# Nanobody variants against a bacterial DUF4298 domain-containing protein

The target was a bacterial DUF4298 domain-containing protein, or possibly a single domain of it. Its site was largely helical, with hydrophobic residues set among acidic and basic side chains.

Target sequence: MKVLDKLKLLKEAYSDEVELDRVLGKLLDIVLSQYRLRLERYNEELQKFEARYGMKSDEFYRRFEAGELGDAMDFFEWAGLYELRLDILEKIHRLESAS

Starting nanobody (VHH) sequence: EVQLVESGGGLVQPGGSLRLSCAASGFTFSSYHMSWVRQAPGKGLEWIGRITPRGFKGYNPSLKSLVTISRDNSKNTLYLQMNSLRAEDTATYYCARVSFEGAGRSFYDLDALDYWGQGTTVTVSS

Folding the sequences together gives this model.
């Protein structure tokens, strides 16, 4: 059963659109909570890199992107993790802005 | 459904070059870390490298001089360029997706890979 079919069935099952809106809002809140949990995990791992190298991740990313720091494997892992944090923040902001 | 389809494998002479492609569908390709992995006949899985959505690349140090990973997010395609191929590079080459949960782990952690292609076979022989 495809997503649009499921949405059609939900609209038919809830004769009151106010109630359906409330239920969908709760679903979006669950998604947002999951995104925030992922953000927390990314921040924790980023803090480990920051402590190891004595540098904040945003400064690291700018300098790494500019080619100033060399090519150690840790730096690729740190940059990849920082990008994940940026992406999940964007997703969180989109959901918060839509409410 | 998530699908990853590798292509571009085949027979190549020692010293030759080959470009593998991986066509992705069923997910937002531009949001995921992607990896290449290979398996030589009778051997275990060997991680080749990983590429982030924005193009940062980490490679297996033993393969770093032989390979280049790239991606085209507008075409949902991952690439592996291989140069100066040797007989020992004969293997099945797999495209794999890195789960969001696994992406925070070490780049060579194969348990982070949640979907795999069927593989494409490269044979390096004179």
């Amino acid at each position: 059963m495809k997503v649009l079919d499921k949405l059609k069935l939900l609209k038919e099952a809830y004769s009151d659109e106010v109630e359906l809106d409330r239920v969908l809002g709760k679903l979006l809140d669950i998604v947002l909570s999951q995104y925030r949990l992922r953000l927390e995990r990314y921040n924790e791992e980023l803090q480990k890199f920051e402590a190891r190298y004595g540098m904040k991740s945003d400064e690291f990313y700018r300098r790494f992107e500019a080619g100033e720091l060399g090519d150690a494997m840790d730096f690729f892992e740190w940059a990849g993790l920082y990008e994940l944090r940026l992406d999940i923040l964007e997703k969180i902001h989109r959901l918060e802005s839509a409410s | 459904e998530v699908q990853l389809v590798e292509s571009g494998g085949g027979l190549v002479q020692p010293g030759g070059s080959l470009r593998l492609s991986c066509a992705a569908s069923g997910f937002t390709f531009s949001s995921y870390h992607m990896s290449w992995v290979r398996q030589a006949p009778g051997k275990g899985l060997e991680w080749i490298g990983r590429i982030t959505p924005r193009g940062f690349k980490g490679y297996n140090p033993s393969l770093k001089s032989l390979v280049t990973i790239s991606r085209d997010n507008s075409k949902n395609t991952l690439y592996l360029q291989m140069n100066s191929l040797r007989a020992e590079d004969t293997a099945t080459y797999y495209c794999a997706r890195v789960s969001f949960e696994g992406a925070g782990r070490s780049f060579y952690d194969l348990d982070a890979l949640d979907y795999w292609g069927q593989g494409t076979t490269v044979t390096v022989s004179s």

All complexes were modeled, and the binding outcomes were predicted from them rather than measured. Residues are numbered sequentially along each chain, not by an antibody scheme, and all mutations were in the binder. Each trial was compared with the parent sequence, meaning the best design up to that point. The starting nanobody could not be placed on the target with confidence.

## Trial 1: F56A

F56A was predicted to bind more weakly than the parent sequence. It removed an aromatic ring from CDR2, but neither design had a reliable binding mode in which to identify a lost contact.

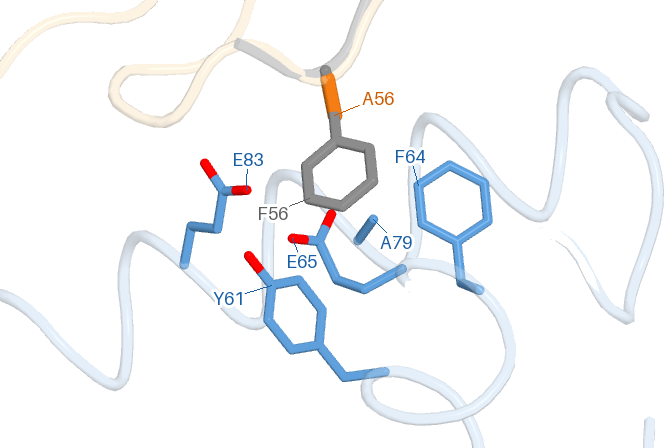
F56A is shown with the old side chain in gray, the new one in orange, and target Y61, F64, E65, A79 and E83 in blue. Throughout, dashed lines are the polar contacts of just the one model drawn; the text follows the consensus of the predictions, so the two can differ.

## Trial 2: G58F

G58F ranked lower than the parent sequence. A bulky ring replaced a flexible CDR2 glycine, and the binder's placement remained too uncertain to explain the result.

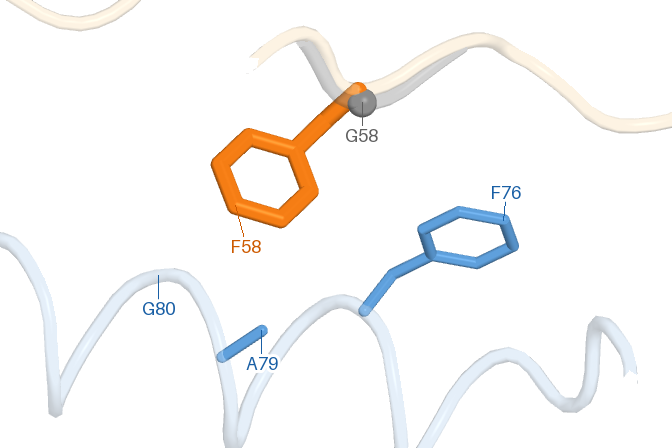
G58F is shown near target F76, A79 and G80, with the old binder superposed on the variant's pose.

## Trial 3: G58A

G58A was predicted to impair binding. Even a methyl group was unfavorable here, although without a dependable complex neither crowding nor lost flexibility could be established as the cause.

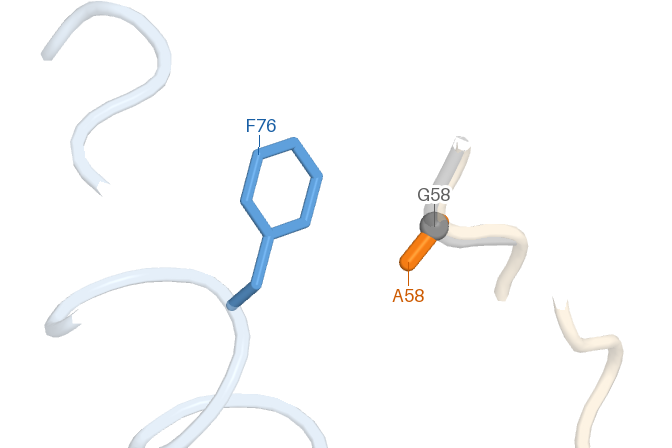
G58A is shown beside target F76, with the old binder superposed on the variant's pose.

## Trial 4: T52N

With T52N, predicted binding weakened. An amide replaced the branched, hydroxyl-bearing threonine in CDR2, but the models were too uncertain to assign contacts to either.

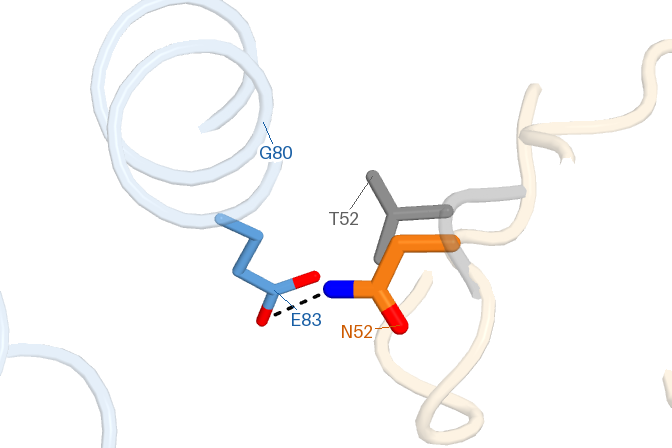
T52N is shown with target G80 and E83.

## Trial 5: T52V/G58R/Y59V

T52V/G58R/Y59V ranked lower, leaving the starting nanobody as the parent sequence. CDR2 lost a hydroxyl at position 52, gained a positive charge at 58 and lost a ring at 59. No clear binding mode emerged, and the effects could not be separated.

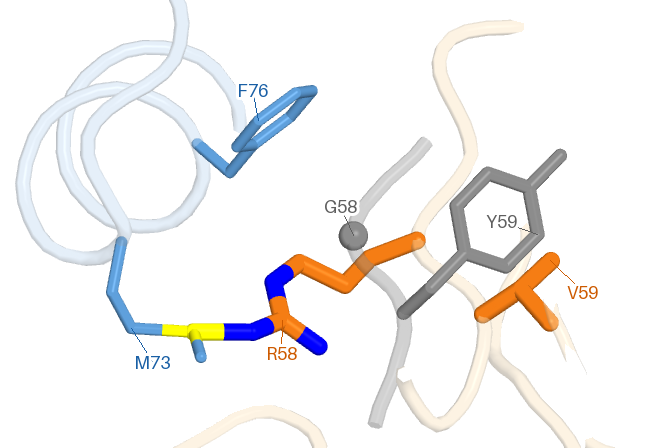
G58R and Y59V are shown with target M73 and F76.

## Trial 6: H33Y

H33Y was predicted to bind far more tightly and became the parent sequence. The nanobody now adopted a defined pose, in which Y33 of CDR1 lay against target F76, G80 and L84 and hydrogen-bonded to the backbone of target E77 and L81. Because glycine has no side chain, target G80 probably left a shallow hollow between hydrophobic neighbors that suited tyrosine better than the more polar histidine.

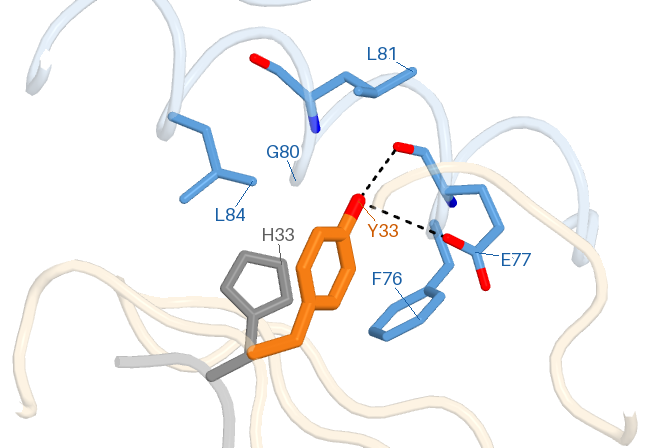
H33Y is shown with target F76, E77, G80, L81 and L84.

## Trial 7: S31Y/I51L/S106R

S31Y/I51L/S106R ranked far lower than the new parent sequence. Binder S31 in CDR1 had hydrogen-bonded to target D87 and K91, whereas binder I51 (CDR2) and S106 (CDR3) had only grazed target F76 and E77, respectively. The variant lost its defined pose, and this trial alone could not single out a cause.

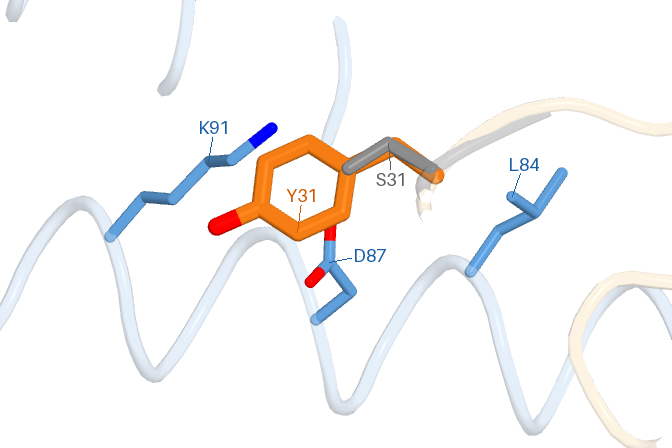
S31Y is shown near target L84, D87 and K91, with the variant superposed on the earlier design's pose.

## Trial 8: S31V

S31V was predicted to impair binding severely, and the binder could no longer be placed reliably. Valine is fairly small but has no hydroxyl, suggesting that the serine's hydrogen bonds to target D87 and K91 had helped anchor CDR1.

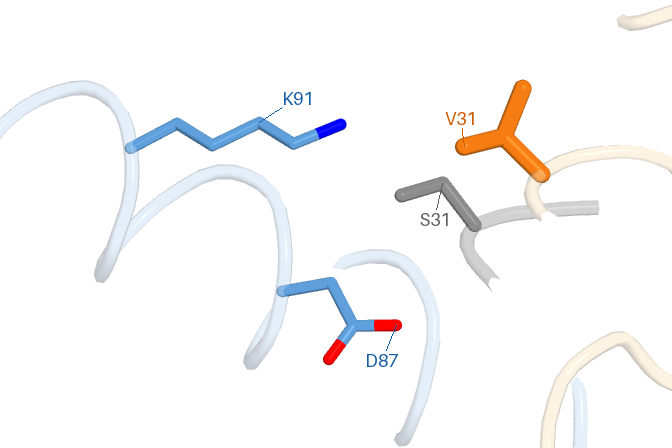
S31V is shown with target D87 and K91.

## Trial 9: T52N

T52N, now tested alongside H33Y, ranked far lower. Binder T52 had rested against target F76 and G80 while hydrogen-bonding to target E83, and the variant had no dependable pose. Asparagine can also form hydrogen bonds, so threonine's particular shape and reach probably mattered.

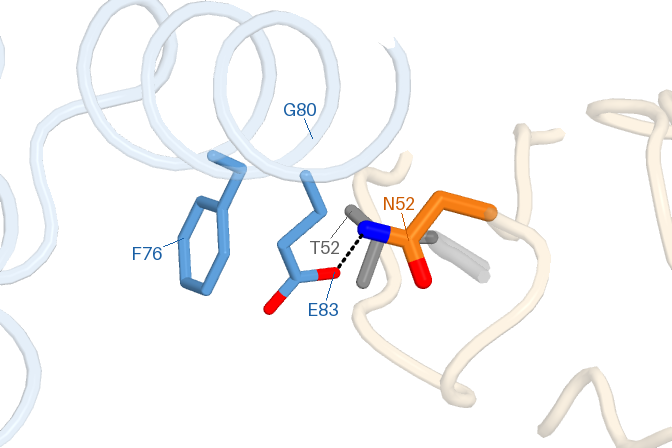
T52N is shown with target F76, G80 and E83.

## Trial 10: S31Y

S31Y alone was predicted to bind far more weakly. It sufficed to unsettle the pose without the other mutations of trial 7. Tyrosine retains a hydroxyl, but presumably held it too far out to reproduce serine's bonds to target D87 and K91.

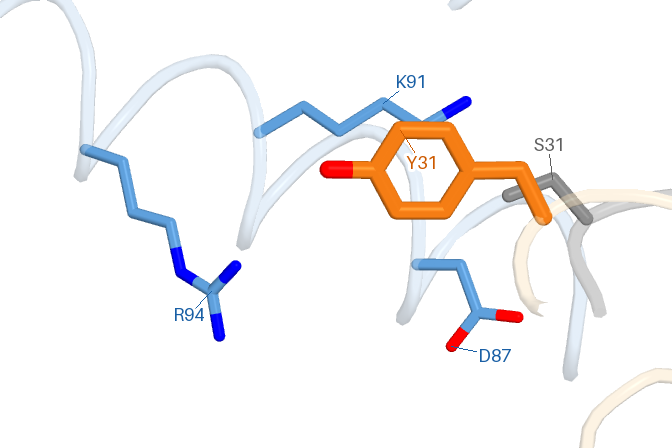
S31Y is shown with target D87, K91 and R94.

## Trial 11: Y33M

Y33M was predicted to improve binding and was carried forward. Methionine kept the contact with target G80 but gave up tyrosine's packing against target F76 and L84 and its hydrogen bonds to the target backbone. The backbone of binder G104 also lost a hydrogen bond to target E77. These losses did not explain the gain, although a flexible, nonpolar side chain may have fitted more easily over the target glycine.

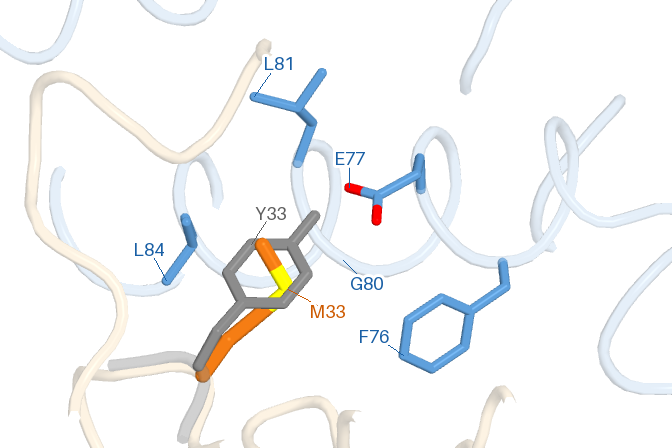
Y33M is shown with target F76, E77, G80, L81 and L84.

## Trial 12: G58M

G58M left predicted binding essentially unchanged and was not retained. Where glycine had only brushed target F76, methionine packed against target M73 and F76. The backbones of binder F100 and A103 also gained hydrogen bonds to target R41, and binder Y108 met target M73. Position 58 thus had room for a side chain in this background, but the extra contacts brought no evident advantage.

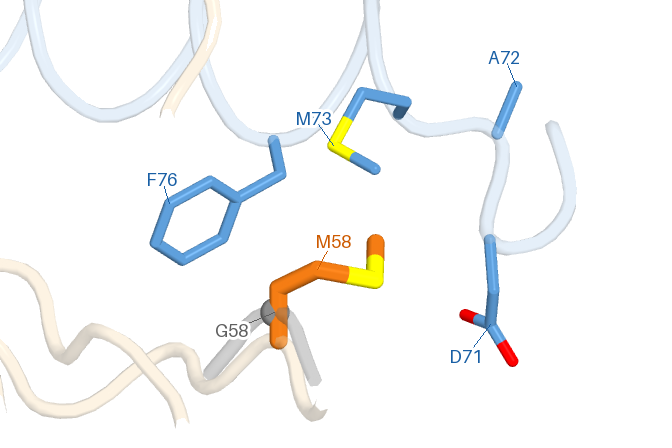
G58M is shown with target D71, A72, M73 and F76.

## Trial 13: K57A/F100L/G102D

K57A/F100L/G102D ranked higher and became the parent sequence. In CDR3, F100 had packed against target R38, R41 and Y42, whereas L100 contacted target R38 and L84 and hydrogen-bonded through its backbone to target Y42. Binder position 57 in CDR2 still only skimmed target F76, and position 102 made no persistent contact before or after. Elsewhere, binder E101 gained a salt bridge to target R38, and binder F56 lost contact with target Y61. A better-seated CDR3 could account for the gain, but no mutation was tested alone.

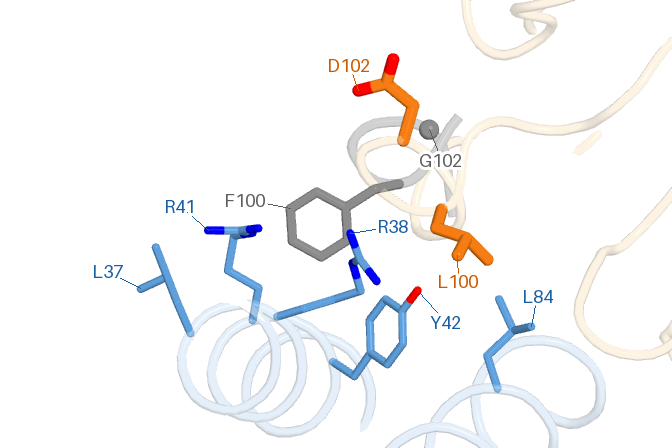
F100L and G102D are shown with target L37, R38, R41, Y42 and L84.

## Trial 14: M33H/P53F/F56R

Much weaker binding was predicted for M33H/P53F/F56R. Binder H33 touched target L84 as well as G80, and F53 in CDR2 extended proline's contact with target E83 to L84 and D87. Binder R56 stayed against target F64 and F76 and exchanged packing on E65 for a salt bridge, while binder R54 gained a hydrogen bond to target Y61.

However, binder S31 lost its bond to target D87, and binder T52 lost its contacts with target G80 and E83. The mutations may together have displaced these small anchoring residues.

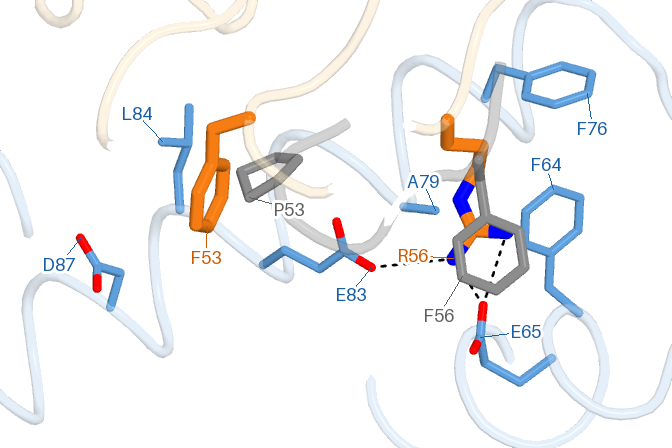
F56R and P53F are shown with target F64, E65, F76, E83, L84 and D87.

## Trial 15: P53K/A57T/L100F

P53K/A57T/L100F ranked far lower. In the parent sequence, P53 had lain against target E83, A57 had grazed target F76, and L100 had engaged target R38, Y42 and L84. Although lysine might have complemented the target glutamate, the variant had no reliable placement, and the cause remained unresolved.

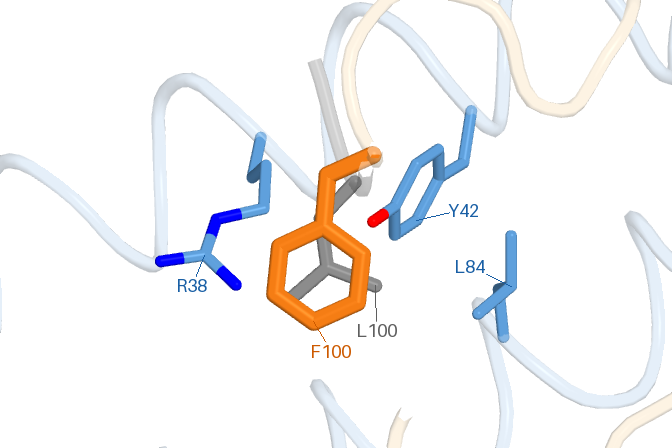
L100F is shown with target R38, Y42 and L84.

## Trial 16: F56R/F107Y/Y108D

F56R/F107Y/Y108D was predicted to impair binding greatly. Binder R56 again contacted target F64 and F76 and formed a salt bridge with E65. In CDR3, Y107 kept phenylalanine's contacts with target M73 and E77 but lost target F76, and D108 lost tyrosine's packing against target M73. Reduced hydrophobic packing plausibly outweighed both the salt bridge and a new contact between binder M33 and target L84, though individual effects were not isolated.

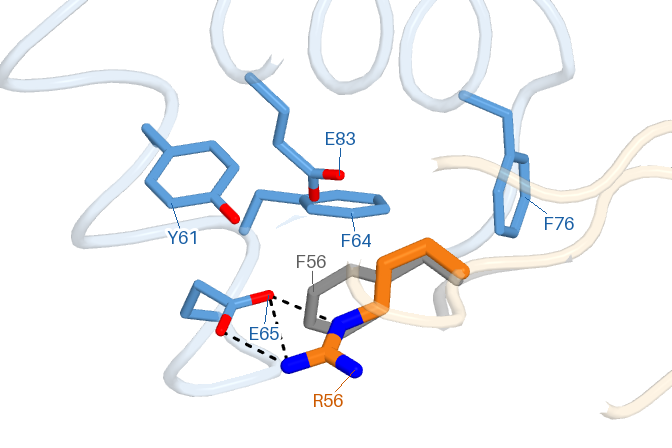
F56R is shown with target Y61, F64, E65, F76 and E83.

## Trial 17: E101D

E101D ranked about level with the parent sequence, which was kept. This CDR3 glutamate had formed salt bridges with target R38 and R41, whereas the shorter aspartate paired only with R38. A negative charge near that arginine appeared to be enough.

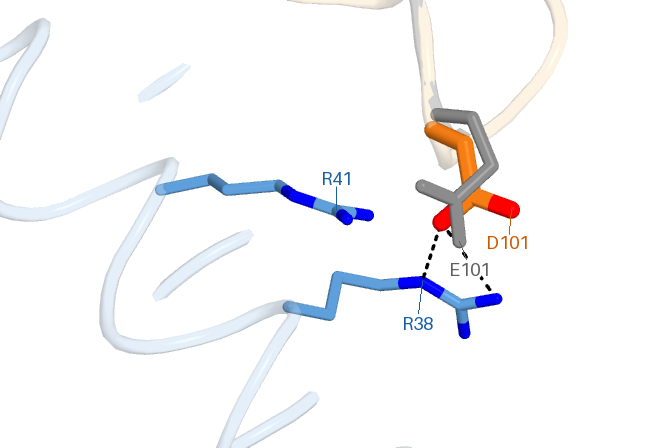
E101D is shown with target R38 and R41.

## Trial 18: F107D

F107D was predicted to bind more weakly and was not kept. Aspartate preserved the packing against target M73 and E77 and the backbone hydrogen bond to E77, but lost contact with target F76. It also placed a negative charge close to target E77, so repulsion probably added to the cost of removing the ring.

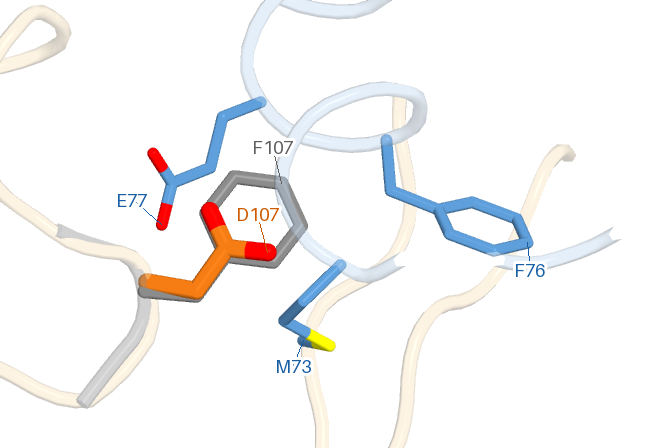
F107D is shown with target M73, F76 and E77.

## The final design and the target's preferences

The best design was that of trial 13, which differed from the start by H33M/K57A/F100L/G102D. It ranked far higher than the starting nanobody and had a confidently modeled interface.

Final sequence: EVQLVESGGGLVQPGGSLRLSCAASGFTFSSYMMSWVRQAPGKGLEWIGRITPRGFAGYNPSLKSLVTISRDNSKNTLYLQMNSLRAEDTATYYCARVSLEDAGRSFYDLDALDYWGQGTTVTVSS

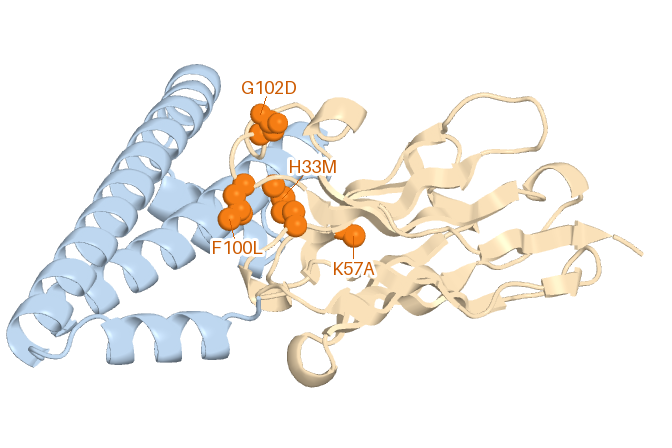
The final complex is shown with the target in pale blue, the binder in pale orange and the side chains of H33M/K57A/F100L/G102D as orange spheres.

The predictions favored covering target G80 with methionine at binder position 33, followed by tyrosine, with histidine far behind. They also favored small hydroxyl-bearing residues nearby: binder S31 facing target D87 and K91, and binder T52 facing target E83.

Around this center, the preferred design set aromatic rings against the target's hydrophobic residues, with binder F56 on target F64 and F76, F107 on target M73 and F76, and Y108 and framework W47 on target M73. Binder L100 met target R38 and L84, although it was tested only in combination. Either acidic residue served at binder position 101 opposite target R38, and binder framework K64 paired with target D71.

The predictions argued against valine or tyrosine at binder position 31, asparagine at 52, and a negative charge at 107 beside target E77. Combinations that replaced binder P53 or F56 also ranked poorly. Overall, they favored preserving the small polar anchors and aromatic packing over simply adding contacts.